Q: What chemical problem does this site pose?

A: The target, a secreted protein or lipoprotein from Streptomyces, presents a loop that mixes nonpolar side chains with charges of both signs, next to an acidic patch. An antibody has to cover the greasy parts without burying charges unpaired. Every structure and every gain, loss or tie discussed here is computed, not measured.

Q: Here is the target: MDPTERAKTDAIGVYNAYWQQMQLAYAKASTDGTDIRKYAVSPVLNGVEDEMKNLRSAHRIVVGQVGVGNPTVTSIALNQKVPSASISSCLDIGHWDMVDQATKKKVALPPERRTKYVTLATVERWPDGWKVIKDDPQDRPC

And the starting Fv: VH: QVQLVQSGAEVKKPGSSVKVSCKASGGKFRNTVTSWVRQAPGQGLEWMGGIIPSRDTANYAQKFQGRVTITADESTSTAYMELSSLRSEDTAVYYCARFDLNDPLQHFWGQGTLVTVSS VL: DIQMTQSPSSLSASVGDRVTITCRASQSISEYLNWYQQKPGKAPKLLIYAADFLLSGVPSRFSGSGSGTDFTLTISSLQPEDFATYYCQQFYSPRRTFGQGTKVEIK

In silico complex, binder last:
């Protein structure tokens, strides 16, 4: 396989793994016992930790599944000190529900909420693998 | 912690316009609703309108349709409310508030901006 | 626009009393109703989201209930710091509306 195509495949693999760990973290309002740190670093990791703290203080979790649609490397730069790539995907959170942690009652989110939208991620290649560093929802339908 | 900082108090003549700004010192600006709410002295809260900056979509209360314009500048994380054809009954404290569409735990209010309309 | 009617407009109560405030919508708004507390000179504070979810840091003596057109805010045992004006707000429509408010005064 061409080295550039290998890099794109690896970056997408990490991006998918990042979302798997996000689902695990949100389901317990904590990154403890997840592998999120294998696949994400600051600044995105700081944002995740802040969200976990907010969920815990409100006694809420988010359960279900996130659809990560057609993740595509839109740019890649391998000839720099820290190689990087941009990934576009269609994120579907329509089956990813915030619930009260004790009762499991679903929190009613605003009717104008968009549940399927484009997101842009930035990943970097670190010595121990690719890492998601930024995840930027676009609030654009897909 | 996100803070919403509004522009300072204003004194205006009847018939003129006022534009109040609301700048966020952090947090996401996209996928939020920024609302403008006013409160005349001794009166209740009045929702004036709101904007979802990522959709460039503004909604206005029927009472203010035609006099209010709400805009947003994503590059500066700032929302604006402009109220035209001012009257003395427009004297009020004007608040901005931000609510995340995907996380109701993310809700913030500005400090308020007093607008006084007097001749 | 959806009209929100609060009752009563004001009330006086003693510390320890159970206080009930109602809010009626002009059409069904499902559970899309918030309750706010406002103290003089301060911005409103969100107490209860979507009829019955207490925000972090809100005392458990506050509770909300209702669906459709009729909603209730209850303070099970009124405390001195609960002296404030309370507002309901529907968010079913992009054009939000507030109730006229309920002023709670300590006897």
């Amino acid at each position: 396989m061409d080295p550039t195509e290998r890099a794109k495949t690896d970056a997408i693999g990490v991006y998918n793994a990042y979302w798997q760990q996000m689902q695990l973290a949100y389901a317990k309002a904590s990154t403890d016992g997840t592998d999120i740190r294998k696949y994400a670093v600051s600044p995105v990791l700081n944002g995740v930790e802040d969200e976990m703290k907010n969920l815990r203080s409100a006694h809420r979790i988010v359960v279900g599944q996130v659809g990560v649609g057609n993740p595509t490397v839109t740019s890649i730069a391998l000839n720099q000190k820290v190689p990087s790539a941009s990934i576009s995907s269609c994120l579907d959170i329509g089956h990813w529900d915030m619930v009260d942690q004790a009762t499991k009652k679903k929190v009613a989110l605003p009717p104008e909420r968009r549940t399927k939208y484009v997101t842009l991620a930035t990943v970097e290649r670190w010595p121990d693998g690719w890492k998601v560093i930024k995840d930027d929802p676009q609030d654009r339908p897909c | 912690q996100v803070q919403l900082v509004q522009s300072g108090a204003e004194v205006k003549k009847p018939g003129s316009s006022v534009k109040v700004s609301c700048k966020a010192s952090g947090g996401k600006f996209r996928n939020t609703v920024t609302s403008w709410v006013r409160q005349a002295p001794g009166q209740g809260l009045e929702w004036m309108g709101g904007i979802i900056p990522s959709r460039d979509t503004a909604n206005y209360a029927q009472k203010f349709q035609g006099r209010v314009t709400i805009t947003a500048d994503e590059s500066t994380s700032t929302a604006y409310m402009e109220l035209s054809s001012l009257r003395s009954e427009d004297t009020a404290v004007y608040y901005c508030a931000r609510f995340d569409l995907n996380d109701p735990l993310q809700h913030f209010w500005g400090q308020g901006t007093l607008v006084t309309v007097s001749s | 626009d959806i009209q929100m009617t609060q009752s009563p407009s004001s009330l006086s109560a003693s510390v320890g009393d159970r206080v009930t405030i109602t809010c009626r919508a002009s059409q069904s708004i499902s559970e899309y109703l918030n309750w706010y507390q406002q103290k003089p000179g301060k911005a409103p504070k969100l107490l209860i989201y979507a009829a019955d979810f207490l925000l972090s840091g809100v005392p458990s003596r506050f509770s909300g209930s209702g669906s459709g057109t009729d909603f209730t805010l209850t303070i099970s045992s009124l405390q001195p710091e609960d002296f404030a004006t309370y507002y309901c707000q529907q968010f079913y429509s992009p054009r939000r509306t507030f109730g006229q408010g309920t002023k709670v005064e300590i006897k």

Numbering is sequential along each chain. Antibody residues carry VH or VL, and unlabelled ones are the target's.

The first mutant is VL L54I, in CDR-L2, where the leucine only grazes R60. What happens?

A: Predicted affinity is essentially unchanged. The isoleucine makes no lasting contact, so this position probably contributes little. The starting Fv remains the working design.

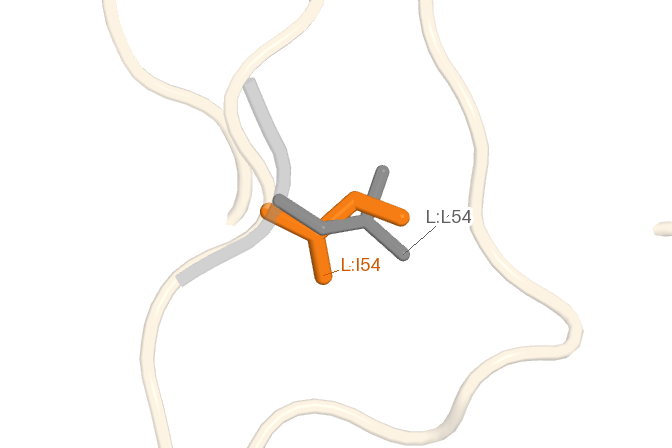
VL L54I, with no target residue near enough to draw; close-ups show the old side chain in gray, the new in orange and target residues in blue. In every panel, a dashed line is a polar contact in that particular model; only those that persist from model to model count as bonds in the text.

Q: VH N102, in CDR-H3, lies against R113 and hydrogen-bonds to it. What about VH N102Y?

A: The modelled interface improves. Tyrosine rests against I93, R113 and Y117 and hydrogen-bonds to D139 and the R114 backbone. A large ring with a polar tip seems to suit this mixed surface. The mutation joins the working design.

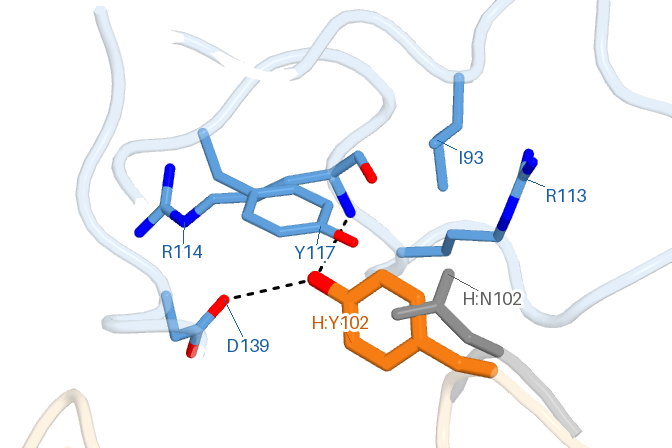
VH N102Y with target I93, R113, R114, Y117 and D139.

Q: And VL E31L? That CDR-L1 glutamate leans on A108.

A: This mutant underperforms in silico and is dropped. Leucine still touches A108, but elsewhere VH R30 loses a salt bridge with D136, VH L101 leaves P110 and VH Y102 leaves I93. The swap may disturb the wider fit, though the local contact doesn't explain how.

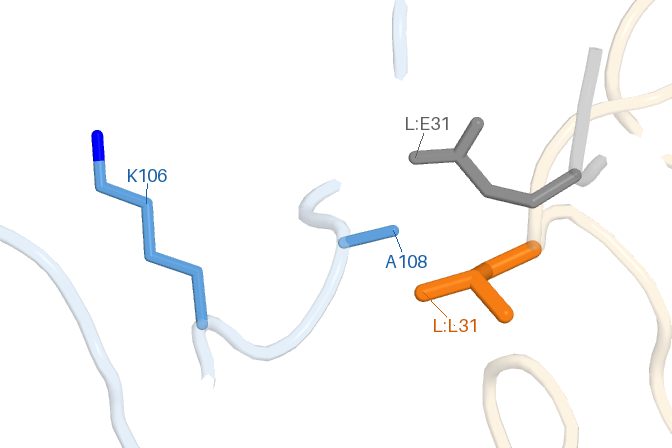
VL E31L with target K106 and A108.

Q: VH R30, in CDR-H1, makes that salt bridge with D136, hydrogen-bonds to the P137 backbone and touches Q138. How does VH R30E fare?

A: It is about as likely to bind, by the model. The glutamate gives up those contacts and sits near the like charge of D136, while VL E31 gains a salt bridge with K105, which might compensate. The working design keeps arginine.

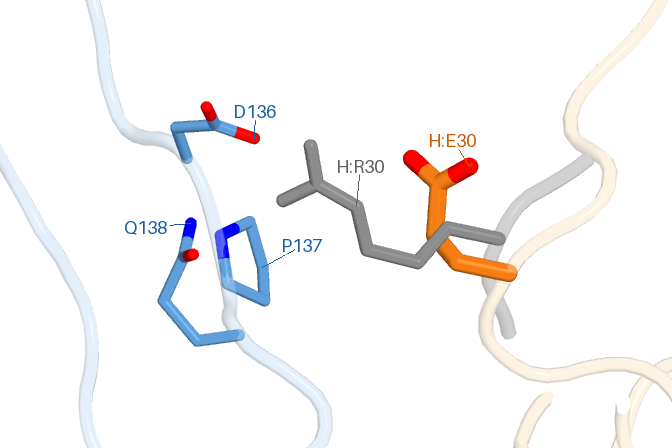
VH R30E with target D136, P137 and Q138.

Q: VL A50, in CDR-L2, just brushes A108. What does VL A50E do?

A: Predicted affinity decreases, so alanine stays. Glutamate presses against A108 without finding a charged partner, and VH P104, VH L105 and VL E31 each lose a contact. The longer, charged side chain probably crowds the loop.

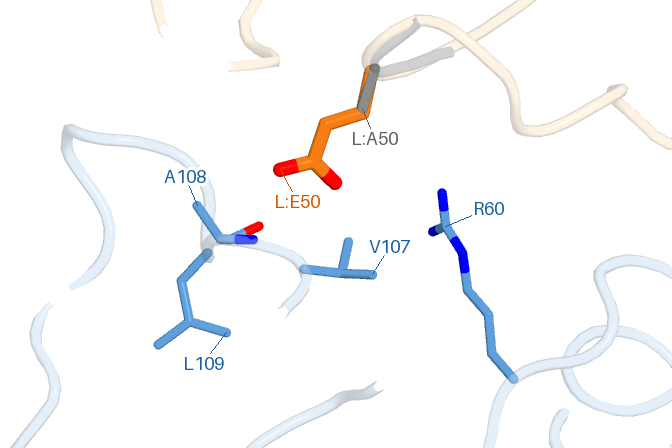
VL A50E, with the old binder laid onto the new pose, beside target R60, V107, A108 and L109.

Q: And VL A50S, replacing the same lightly touching alanine?

A: The modelled interface holds level. Serine also only skims A108, and some contacts reshuffle elsewhere. It is presumably small enough to fit, but it is not carried forward.

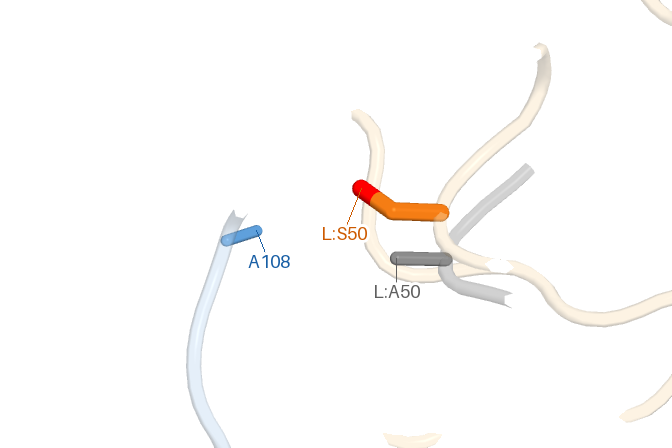
VL A50S with target A108.

Q: VH L105, in CDR-H3, rests on N54 and A58 of a target helix. What comes of VH L105A?

A: The mutant outperforms the working design in silico and replaces it. Alanine has no steady target contact, while VH L101 picks up R113, and VH R55 and VH Y102 each shed a contact. Less bulk may let CDR-H3 settle differently, but the contacts give no clear explanation.

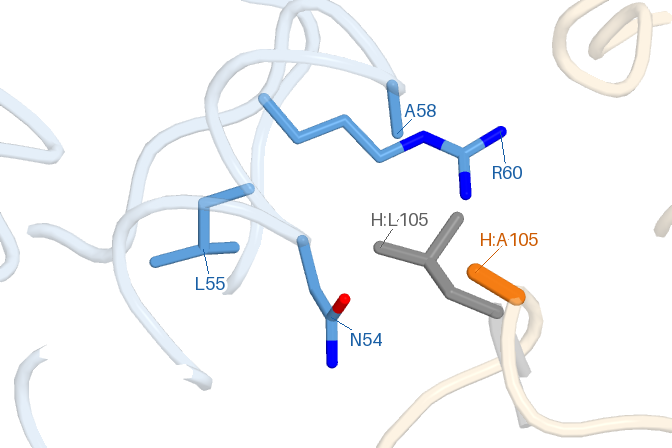
VH L105A with target N54, L55, A58 and R60.

Q: Next is VH I52V, in CDR-H2, where isoleucine sits against E112.

A: Predicted affinity increases, and valine is carried forward. It keeps the E112 contact, which VH V33 now shares. VH N31 gains a hydrogen bond to the P137 backbone, and VH Y102 regains Y117. Removing one carbon plausibly lets the neighbouring loops sit closer.

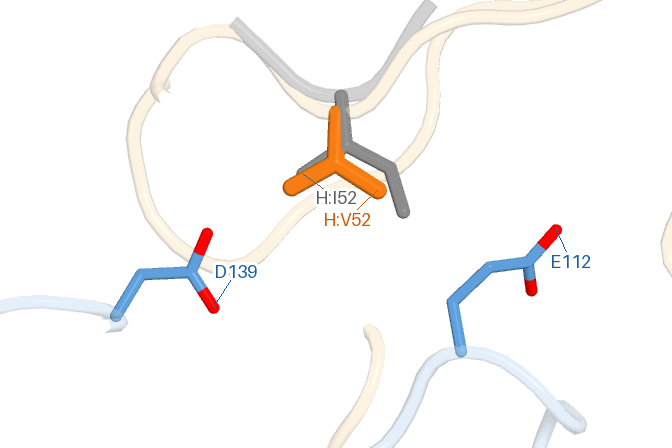
VH I52V with target E112 and D139.

Q: VL Y49 is a framework residue that covers V107 and A108 and hydrogen-bonds to the A108 backbone. What about VL Y49D?

A: The modelled interface deteriorates sharply, so tyrosine stays. Aspartate forms a salt bridge with R60 but makes none of the old contacts. An ion pair apparently cannot repay the loss of nonpolar cover and a backbone hydrogen bond.

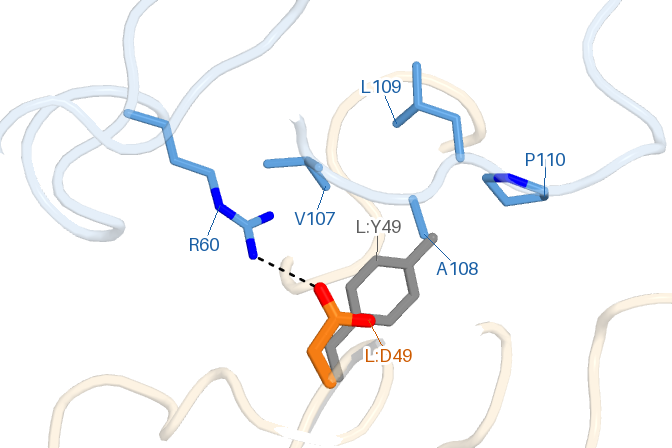
VL Y49D with target R60, V107, A108, L109 and P110.

Q: VH L101, in CDR-H3, nestles against P110 and E112. How does VH L101F compare?

A: It is far less likely to bind, by the model, and is set aside. Phenylalanine touches both residues and R113 too, but VH N31 loses its bond to P137, and VH D103 ends up near the like-charged E51. The rigid ring may push the partners out of register.

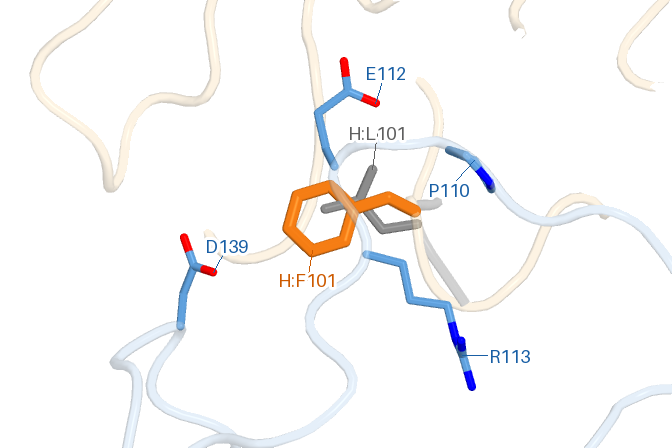
VH L101F with target P110, E112, R113 and D139.

Q: And VH L101R, for that same leucine beside P110 and E112?

A: Predicted affinity decreases. Arginine lies along E112, hydrogen-bonds to its backbone and forms a salt bridge with D139. However, it gives up P110, and VH R30 and VH N31 lose contacts along P137 to D139. Both replacements suggest a space sized for leucine, which is retained.

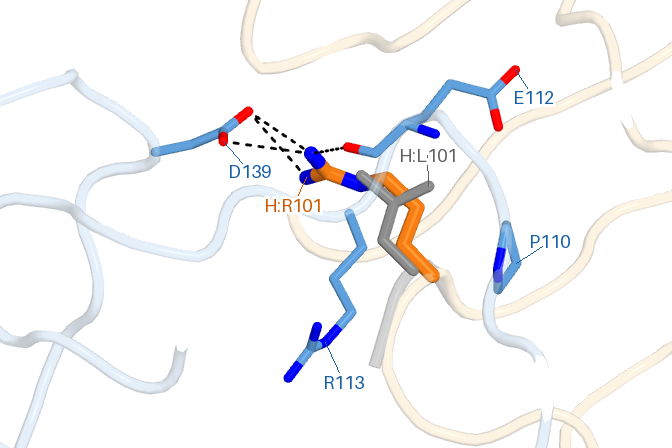
VH L101R with target P110, E112, R113 and D139.

Q: VH Y102 currently contacts I93, R113 and Y117 and bonds to the R114 backbone. What does VH Y102E give?

A: A mutant that underperforms badly in silico, so tyrosine remains. Glutamate makes only glancing contact with I93, M98, L109 and R113, and no salt bridge appears despite the nearby arginine. As with the original asparagine, it probably leaves too much surface unfilled, and it adds an unpaired charge.

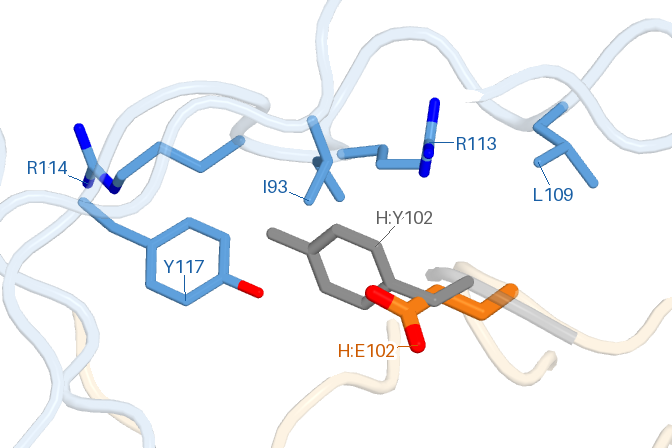
VH Y102E with target I93, L109, R113, R114 and Y117.

Q: Back at VL A50, with its faint touch on A108, what about VL A50F?

A: Predicted affinity decreases steeply, and alanine stays. The ring reaches K105, V107 and A108, so more contact need not mean a better fit. With serine tolerated and glutamate disfavored, size is the likely limit.

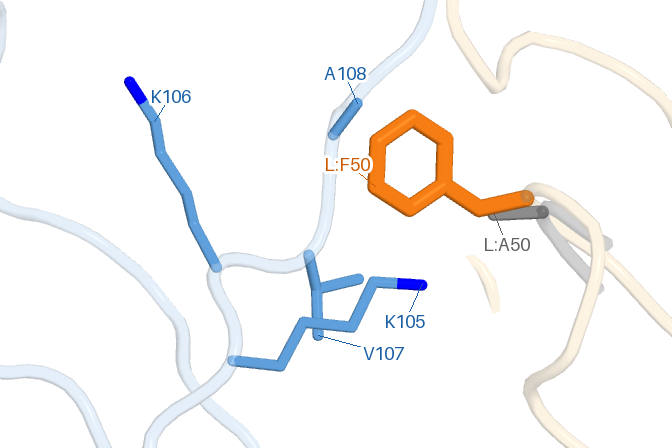
VL A50F with target K105, K106, V107 and A108.

Q: VL R96, in CDR-L3, lies against P111 and forms a salt bridge with E112. How does VL R96N do?

A: The modelled interface deteriorates greatly, so arginine is kept. Asparagine holds no steady contact, and VH N31, VH Y102 and VL F53 each lose one. Being short and neutral, it presumably leaves E112 enclosed without a countercharge.

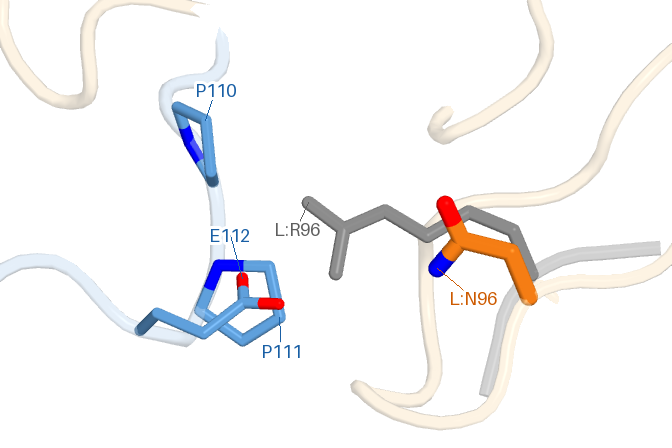
VL R96N with target P110, P111 and E112.

Q: VH R30 pairs with D136, bonds to the P137 backbone and touches Q138 and D139. What happens with VH R30F?

A: By the model, it is much less likely to bind, and it is not adopted. Phenylalanine scarcely reaches P137, and VH N31 loses its hydrogen bond there. Since glutamate was tolerated in an earlier working design, the trouble may be a rigid, nonpolar ring at a polar edge, more than the missing positive charge.

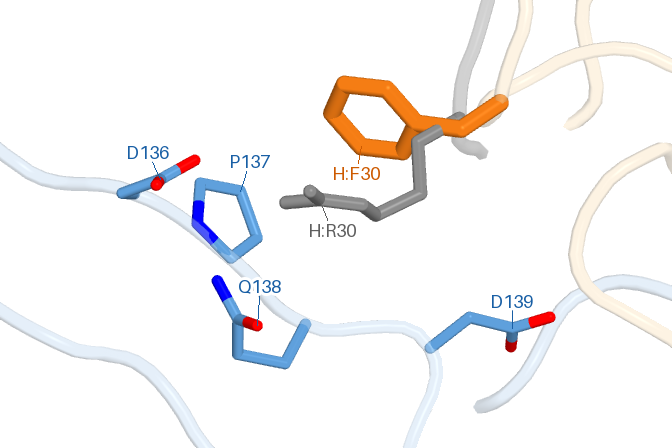
VH R30F with target D136, P137, Q138 and D139.

Q: Which design is best overall?

A: The one carrying VH I52V/N102Y/L105A. It far outperforms the starting Fv in silico, and its interface is predicted with confidence.

Its sequences are: VH: QVQLVQSGAEVKKPGSSVKVSCKASGGKFRNTVTSWVRQAPGQGLEWMGGIVPSRDTANYAQKFQGRVTITADESTSTAYMELSSLRSEDTAVYYCARFDLYDPAQHFWGQGTLVTVSS VL: DIQMTQSPSSLSASVGDRVTITCRASQSISEYLNWYQQKPGKAPKLLIYAADFLLSGVPSRFSGSGSGTDFTLTISSLQPEDFATYYCQQFYSPRRTFGQGTKVEIK

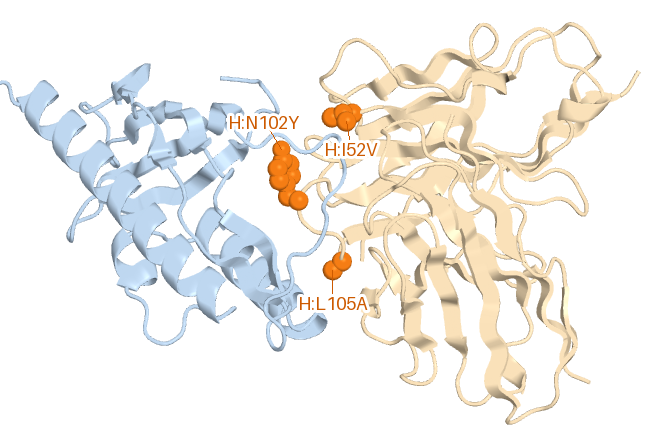
The whole final complex, with the target in pale blue, the binder in pale orange and the side chains that differ from the start as orange spheres.

Q: So what does this target want from a binder?

A: The predictions favor a close fit along the loop from K105 to R114. That means tyrosine at VL 49 over V107 and A108, leucine at VH 101 against P110 and E112, and arginine at VL 96 to pair with E112. Tyrosine at VH 102 spans I93, R113 and Y117. The acidic patch around D136 and D139 is met by polar side chains, VH R30, VH S54 and VH R55, while VL E31 and VL D52 pair with K105, though several of these were never varied.

The predictions also favor restraint, with alanine or serine at VL 50, valine at VH 52 and alanine at VH 105. Avoid phenylalanine at VL 50, VH 30 and VH 101, leucine at VL 31, and trading well-fitted nonpolar or aromatic side chains for charged ones, even when a new salt bridge forms.